Binding this site on a P-II family nitrogen regulator from Cytophagaceae means covering a mostly helical patch of alanine, proline and phenylalanine while also satisfying the charged side chains among them. The structures and binding effects described here are model predictions, and experiments might show otherwise.

Target sequence: MKRVEAIIRKTKFTEMQAALHEAGIDFMSYWEVRGVGKAVEERSYRGIVYDTSIIERIMVTFYCQDQFLDPAIKAILSSAKTGEIGDGKIFVSDVERAIKIRNGEEGTDALN

Starting nanobody, numbered sequentially rather than by an antibody scheme: EVQLVESGGGLVQAGGSLRLSCVASGILIGKKGNAWYRQPPGNERDWVATIPNNGYYDADSVKGRFTVSRDNAKNTLYLQMNSLEPEDTATYYCWDFKNTIWGQGTLVTVSS

Co-folded model of the target and the binder:
């Protein structure tokens, strides 16, 4: 079982949600995030200059069985990519336990 | 009875082509995405390609060589495999994301 986290452009959320639904991902959680990045400003006799401007994005999270991970990643990449710097990142982690609160079902049965 | 039945597997020489079929009964394909997976001997089931309602996603290992298509009138999913390599040897399964069911598989053996 995997947890998938995707940081994406706000303008890509609707398209990505639709692509993930077509790949069998019916449940996801999302929220707005603000990021702080670094930038290089070119100036005479100056080194690297940090730009602390706030970047707004959407964090999307969902869980899936291992065999459905790769199609989900491709769905995200093909729907959320612009090709420009700042398209975001996908993070994948293992899930030790999943438990449905309503009835205590565990494992893959808890994902719905 | 709900089932997916794959056919068209067999022995083929490297560089050859093969077309697999997956006939659905008791359900309609194309309500969500449909996919092909494969299981090489002694390995886990790997994703091959997905055909959603809009777009197309494939694994890097088969990029440009395989094509998934659907014929909704025949309730059938196809996999056209070209430029086959020995590493494509596997049992091929079709998958329906809406009804979450597997086919029984069809064996493809690619000889060098």
């Amino acid at each position: 079982m995997k947890r998938v986290e995707a940081i994406i452009r706000k303008t890509k959320f609707t398209e990505m949600q639709a692509a993930l639904h077509e790949a069998g991902i019916d449940f996801m959680s999302y929220w707005e995030v603000r990021g702080v990045g670094k930038a290089v400003e070119e100036r005479s006799y100056r080194g690297i200059v940090y730009d602390t401007s706030i970047i707004e994005r959407i964090m999307v999270t969902f869980y899936c069985q291992d065999q459905f991970l790769d199609p989900a990643i491709k769905a995200i990449l093909s729907s959320a990519k612009t090709g420009e710097i700042g398209d975001g990142k996908i993070f994948v982690s293992d899930v030790e336990r999943a438990i449905k609160i309503r009835n205590g079902e565990e494992g893959t049965d808890a994902l719905n | 009875e709900v089932q997916l039945v794959e056919s068209g597997g067999g022995l083929v020489q490297a560089g050859g082509s093969l077309r697999l079929s997956c006939v659905a009964s008791g359900i309609l394909i194309g309500k969500k995405g449909n996919a092909w997976y494969r299981q090489p001997p002694g390995n886990e089931r790997d994703w091959v390609a997905t055909i959603p309602n809009n777009g197309y996603y494939d694994a890097d290992s088969v990029k440009g060589r395989f094509t998934v298509s659907r014929d909704n009138a025949k309730n059938t999913l196809y996999l056209q495999m070209n430029s086959l390599e020995p590493e494509d040897t596997a049992t091929y399964y079709c998958w329906d994301f809406k009804n979450t069911i597997w086919g029984q598989g069809t064996l493809v053996t690619v000889s060098s």

Each round alters the parent, the best design so far. Round 1 changes the binder's Lys32 to Gly in CDR1 and Asn53 to Lys in CDR2. Lys32 forms a salt bridge with target Asp26, and Asn53 hydrogen-bonds to target Glu22. The pair is predicted to destabilize the complex. No reliable binding geometry emerges, perhaps because two polar anchors change at once.

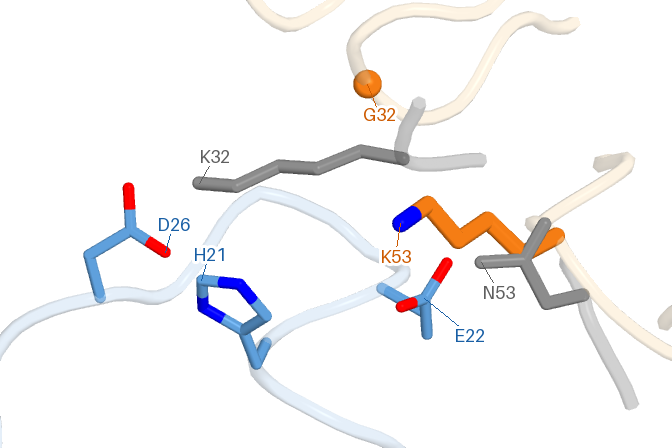
Lys32 to Gly and Asn53 to Lys, with old side chains in gray, new ones in orange, and target His21, Glu22 and Asp26 in blue. Only one of the repeated predictions is pictured each time, with dashes for its possible hydrogen bonds; the text follows the consensus of the predictions, so the two can differ.

Round 2 changes Gly33 to Phe in CDR1, where the glycine makes a backbone-to-backbone hydrogen bond with target Glu22. The variant is a poorer predicted binder. Its placement is uncertain, and a ring may not fit where the two main chains meet.

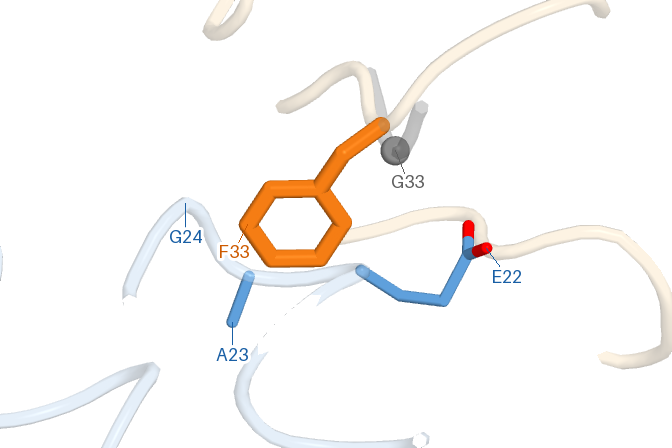
Gly33 to Phe, overlaid on the parent's pose, near target Glu22, Ala23 and Gly24.

In round 3, Tyr57 to Arg replaces a CDR2 ring lying against target Lys74, Ala75 and Ser78. This is predicted to be damaging. The model finds no dependable arrangement, possibly because a flexible cation beside Lys74 is a poor substitute for an aromatic face.

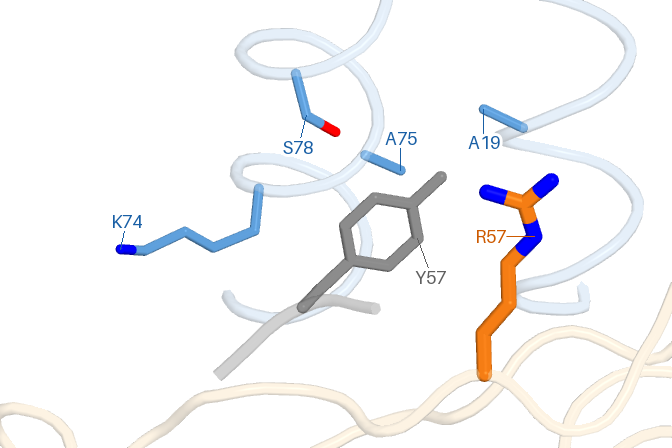
Tyr57 to Arg, overlaid on the parent's pose, near target Lys74, Ala75 and Ser78.

Round 4 tries Gly33 to Ser, at the backbone link to target Glu22. The substitution is predicted to stabilize the complex and enters the parent. Serine keeps that link and adds another hydrogen bond to the Glu22 backbone, which probably explains the gain.

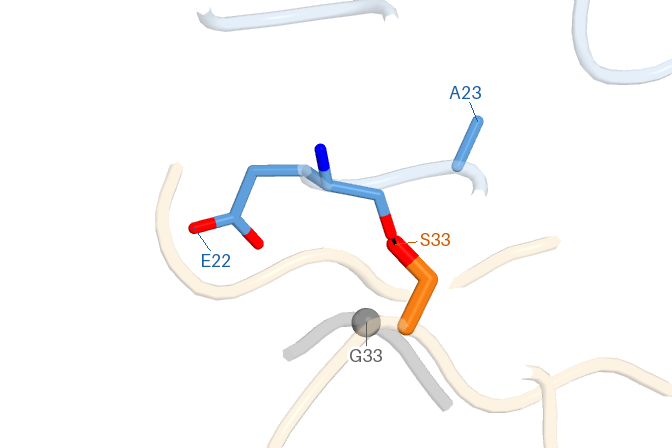
Gly33 to Ser beside target Glu22 and Ala23.

Round 5 combines Tyr57 to Trp with Trp95 to Tyr. Tyr57 rests on target Lys74, Ala75 and Ser78, and Trp95, in CDR3, on target Gln67 and Phe68. The result is a better predicted binder and becomes the parent. Trp57 keeps Lys74 and Ala75, reaches target Ala19, Glu22 and Ala23, and hydrogen-bonds to Ser78. Tyr95 touches Phe68, as the binder's Trp102 now does. Binder Ser33 trades its main-chain bond to Glu22 for a side-chain one, and Phe97 leaves target Pro71. An indole spanning two helices plausibly helps, but the credit belongs to the pair.

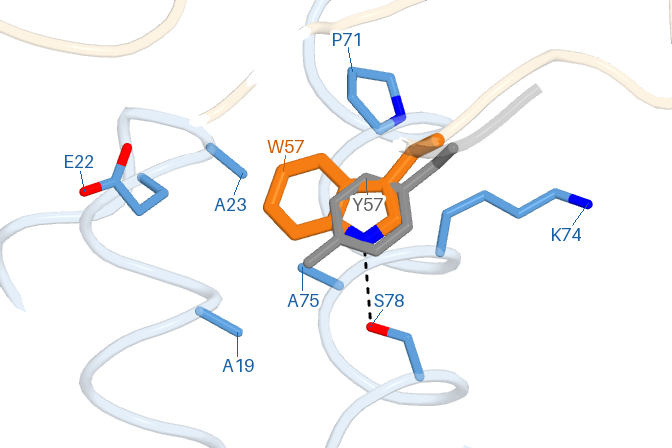
Tyr57 to Trp among target Ala19, Glu22, Ala23, Lys74, Ala75 and Ser78.

Round 6 pairs Lys32 to Ser with Trp57 to Ile. The lysine meets target His21 and Asp26, while the tryptophan spans the two helices. Together they are predicted to be severely damaging. No trustworthy pose remains, which could reflect the missing charge, the missing ring or both.

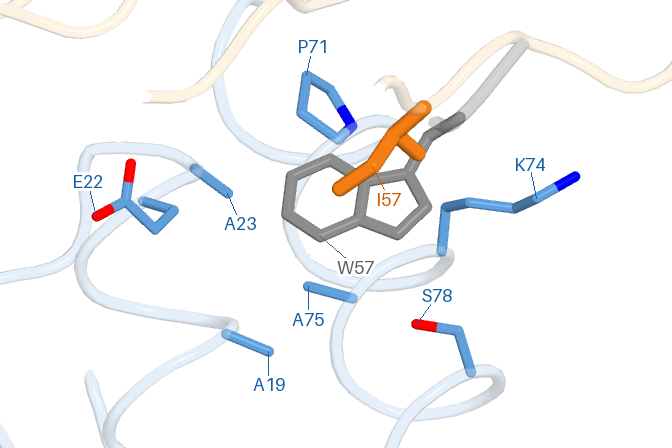
Trp57 to Ile among target Ala19, Ala23, Lys74, Ala75 and Ser78.

Round 7 changes Tyr95 to Leu, replacing a ring that sits against target Phe68. The substitution is predicted to destabilize the complex. Leucine still reaches Phe68, but binder Trp102 no longer does, suggesting that tyrosine helps organize the surrounding aromatic cluster.

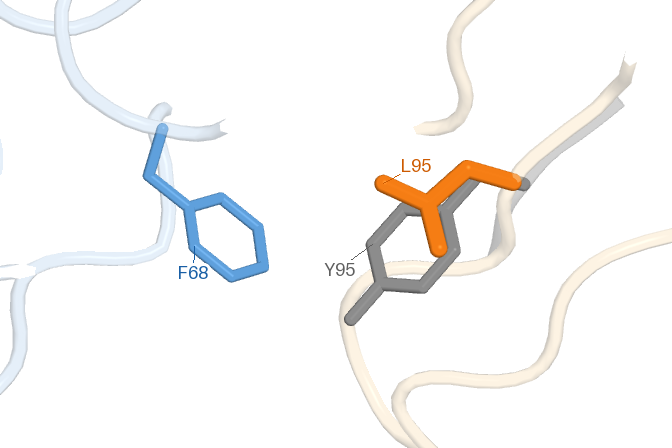
Tyr95 to Leu beside target Phe68.

Round 8 makes Asp58 to Ser in CDR2 and Phe97 to Asn in CDR3. The Asp58 backbone hydrogen-bonds to target Lys74, and Phe97 covers target Ala23 and Gly24. This is a much poorer predicted binder. It cannot be placed reliably. A small amide probably covers that surface badly, though the loss of the aspartate may also matter.

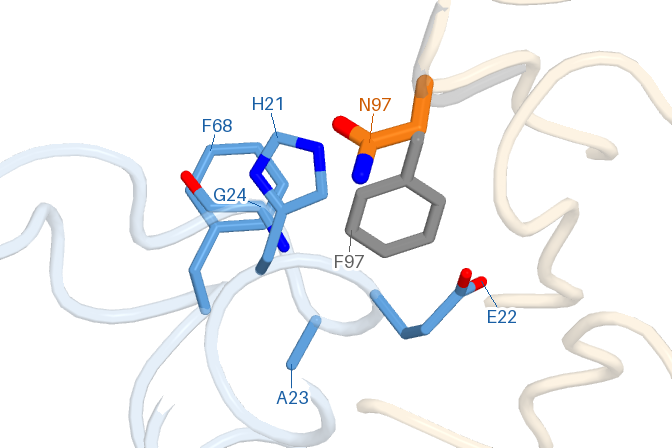
Phe97 to Asn, overlaid on the parent's pose, near target Ala23, Gly24 and Phe68.

Round 9 changes Ser33 to Gly, removing a hydroxyl that bonds to both the backbone and the side chain of target Glu22. The reversion is predicted to be strongly advantageous and is carried forward. Glycine restores the bond between main chains and makes a second to Glu22 through its own backbone. Binder Lys32 gains contact with Glu22, Trp57 loses it, and Phe97 regains target Pro71. The preference here evidently depends on context: with Trp57 and Tyr95 present, glycine may let the loop seat more closely.

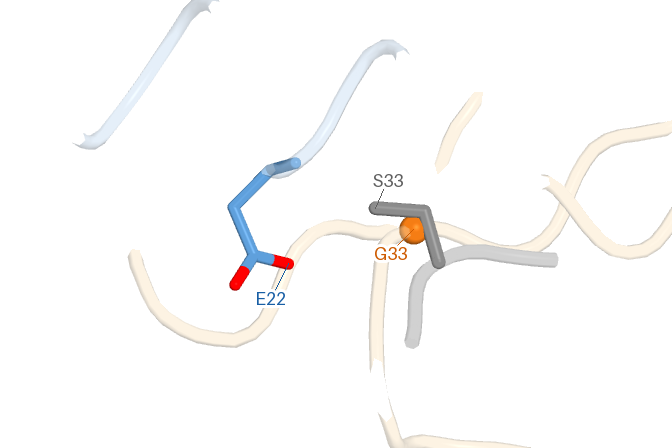
Ser33 to Gly beside target Glu22.

In round 10, Asp58 to Thr accompanies Phe97 to His. Asp58 has its backbone bond to target Lys74, and Phe97 lies over target Ala23, Gly24, Phe68 and Pro71. The combination is predicted to be damaging. Thr58 only grazes Lys74, while His97 bonds to the Ala23 backbone but misses Pro71. Binder Asn53 also loses a hydrogen bond to target Glu22, so the new bond seems insufficient compensation.

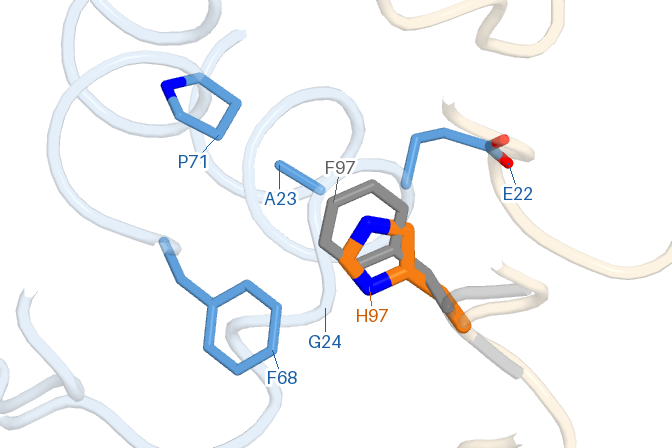
Phe97 to His among target Ala23, Gly24, Phe68 and Pro71.

Round 11 changes Pro52 to Asp in CDR2, where the proline leans on target Glu22. This is predicted to destabilize the complex greatly. The new carboxylate sits close to that of Glu22, and repulsion is a likely cost. Binder Asn53 loses its backbone bond and packing with Glu22, and Trp57 leaves target Ala19, although Lys32 gains a bond to the backbone of target His21.

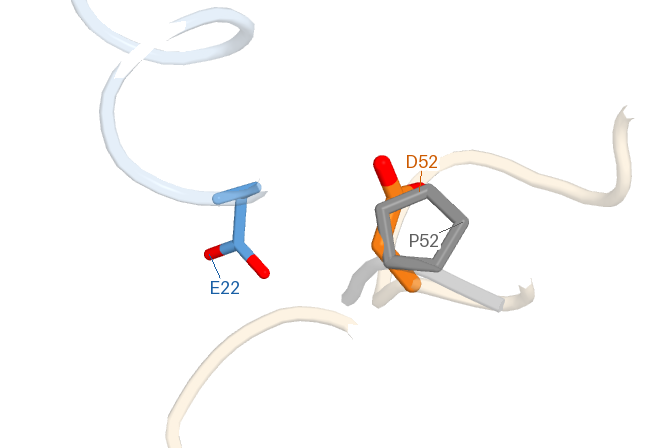
Pro52 to Asp beside target Glu22.

Round 12 brings Asn53 to Thr and Tyr95 to Trp. Asn53 both bonds to and rests against target Glu22, and Tyr95 contacts target Phe68. A far poorer predicted binder results. Thr53 keeps the hydrogen bonds but not the packing. Trp95 touches Phe68, while binder Tyr37 and Trp102 lose it, perhaps crowded out by the larger ring. Either site could account for the drop.

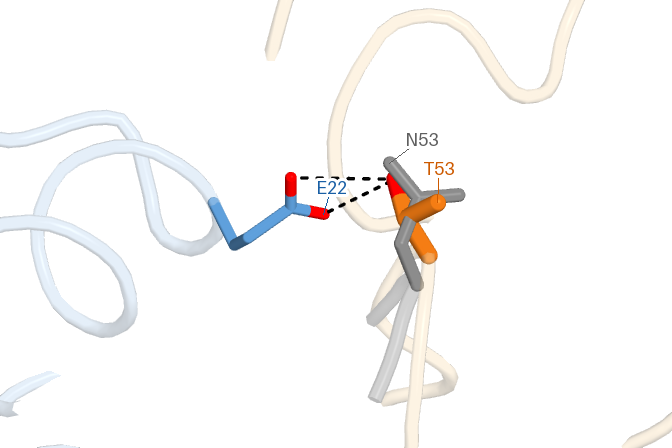
Asn53 to Thr beside target Glu22.

Round 13 tries Pro52 to Tyr, again replacing the proline against target Glu22. The change is predicted to be highly damaging. Tyrosine touches Glu22 and target Gly24, but binder Asn53 loses its hydrogen bonds to Glu22, and Lys32 its contact there. Since aspartate also disturbs Asn53, proline probably holds this loop in a suitable shape.

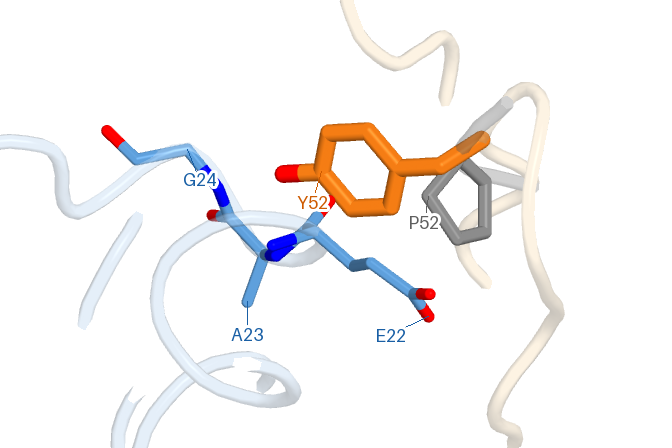
Pro52 to Tyr, with the parent overlaid on the new pose, near target Glu22, Ala23 and Gly24.

Round 14 changes Trp57 to Met. The indole covers target Ala19, Ala23, Lys74 and Ala75 and hydrogen-bonds to Ser78. Methionine is predicted to destabilize the complex sharply. The binding mode becomes uncertain, presumably because a thin, flexible chain offers neither the broad face nor the NH donor.

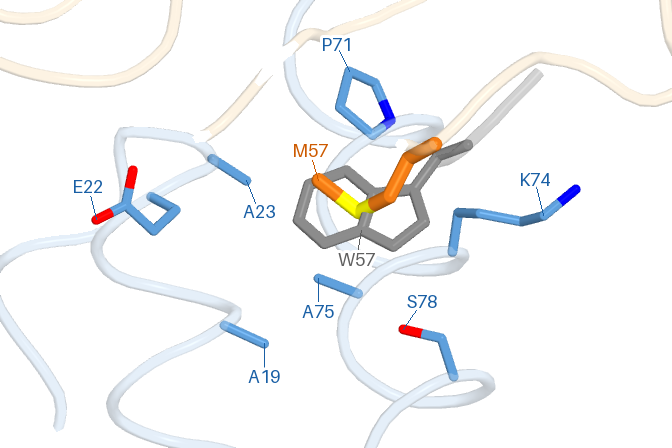
Trp57 to Met among target Ala19, Ala23, Lys74, Ala75 and Ser78.

Round 15 joins Gly33 to Glu with Pro52 to Phe. Both old residues meet target Glu22, the glycine by hydrogen bonds and the proline by packing. The variant is a much poorer predicted binder. With no settled geometry, added bulk and like charge near Glu22 are only suspected causes.

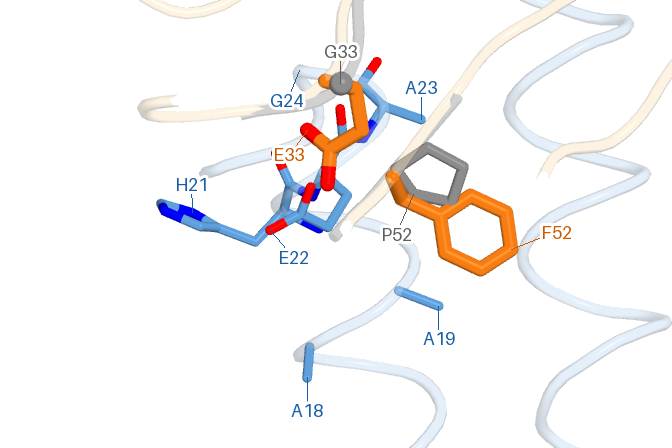
Gly33 to Glu and Pro52 to Phe, overlaid on the parent's pose, near target His21, Glu22 and Ala23.

Round 16 makes Gly33 to Arg and Tyr95 to Arg, at the contacts with target Glu22 and Phe68 respectively. The pair is predicted to be very damaging. The model cannot position this variant with confidence. Long, charged side chains probably suit neither the close backbone approach nor the aromatic cluster.

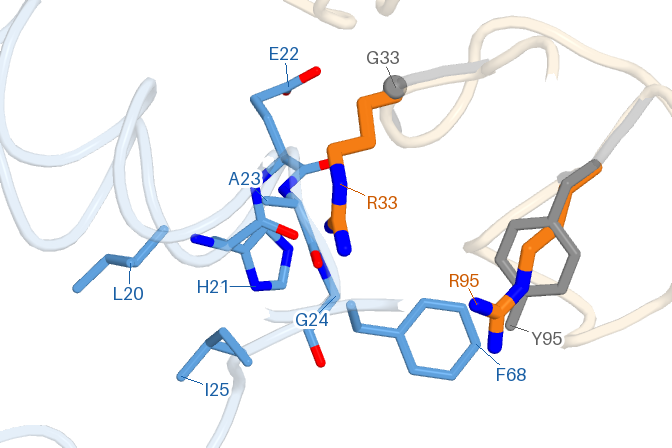
Gly33 to Arg and Tyr95 to Arg, overlaid on the parent's pose, near target Glu22, Ala23, Gly24 and Phe68.

The best design is the parent from round 9. It differs from the start only by Tyr57 to Trp and Trp95 to Tyr, and is a far better predicted binder with a confidently modelled interface.

Final sequence: EVQLVESGGGLVQAGGSLRLSCVASGILIGKKGNAWYRQPPGNERDWVATIPNNGYWDADSVKGRFTVSRDNAKNTLYLQMNSLEPEDTATYYCYDFKNTIWGQGTLVTVSS

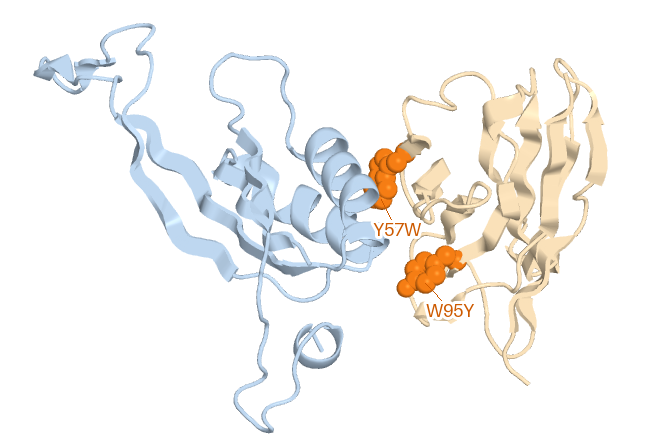
The final complex, with the target in pale blue, the binder in pale orange, and the Trp57 and Tyr95 side chains as orange spheres.

The predictions favor aromatic cover for this target's nonpolar surface. That means tryptophan at binder position 57 across the two helices, phenylalanine at 97 over target Ala23, Gly24 and Pro71, and tyrosine at 95, sharing target Phe68 with framework Tyr37 and Trp102. Around target Glu22 they favor a compact arrangement of binder Gly33, Pro52 and Asn53, with serine at 33 preferred only in the starting background. Binder Lys32 and Asp60 supply opposite charges to target Asp26 and Lys74, and Lys74 also meets the binder's Trp47 and Asp58 backbone, though none of these contributions is tested alone. The changes to avoid are bulk at 33, an acid or a large ring at 52, and nonaromatic replacements at 57 or 95. Polar replacements at 97 also look unfavorable, but that evidence comes only from paired substitutions.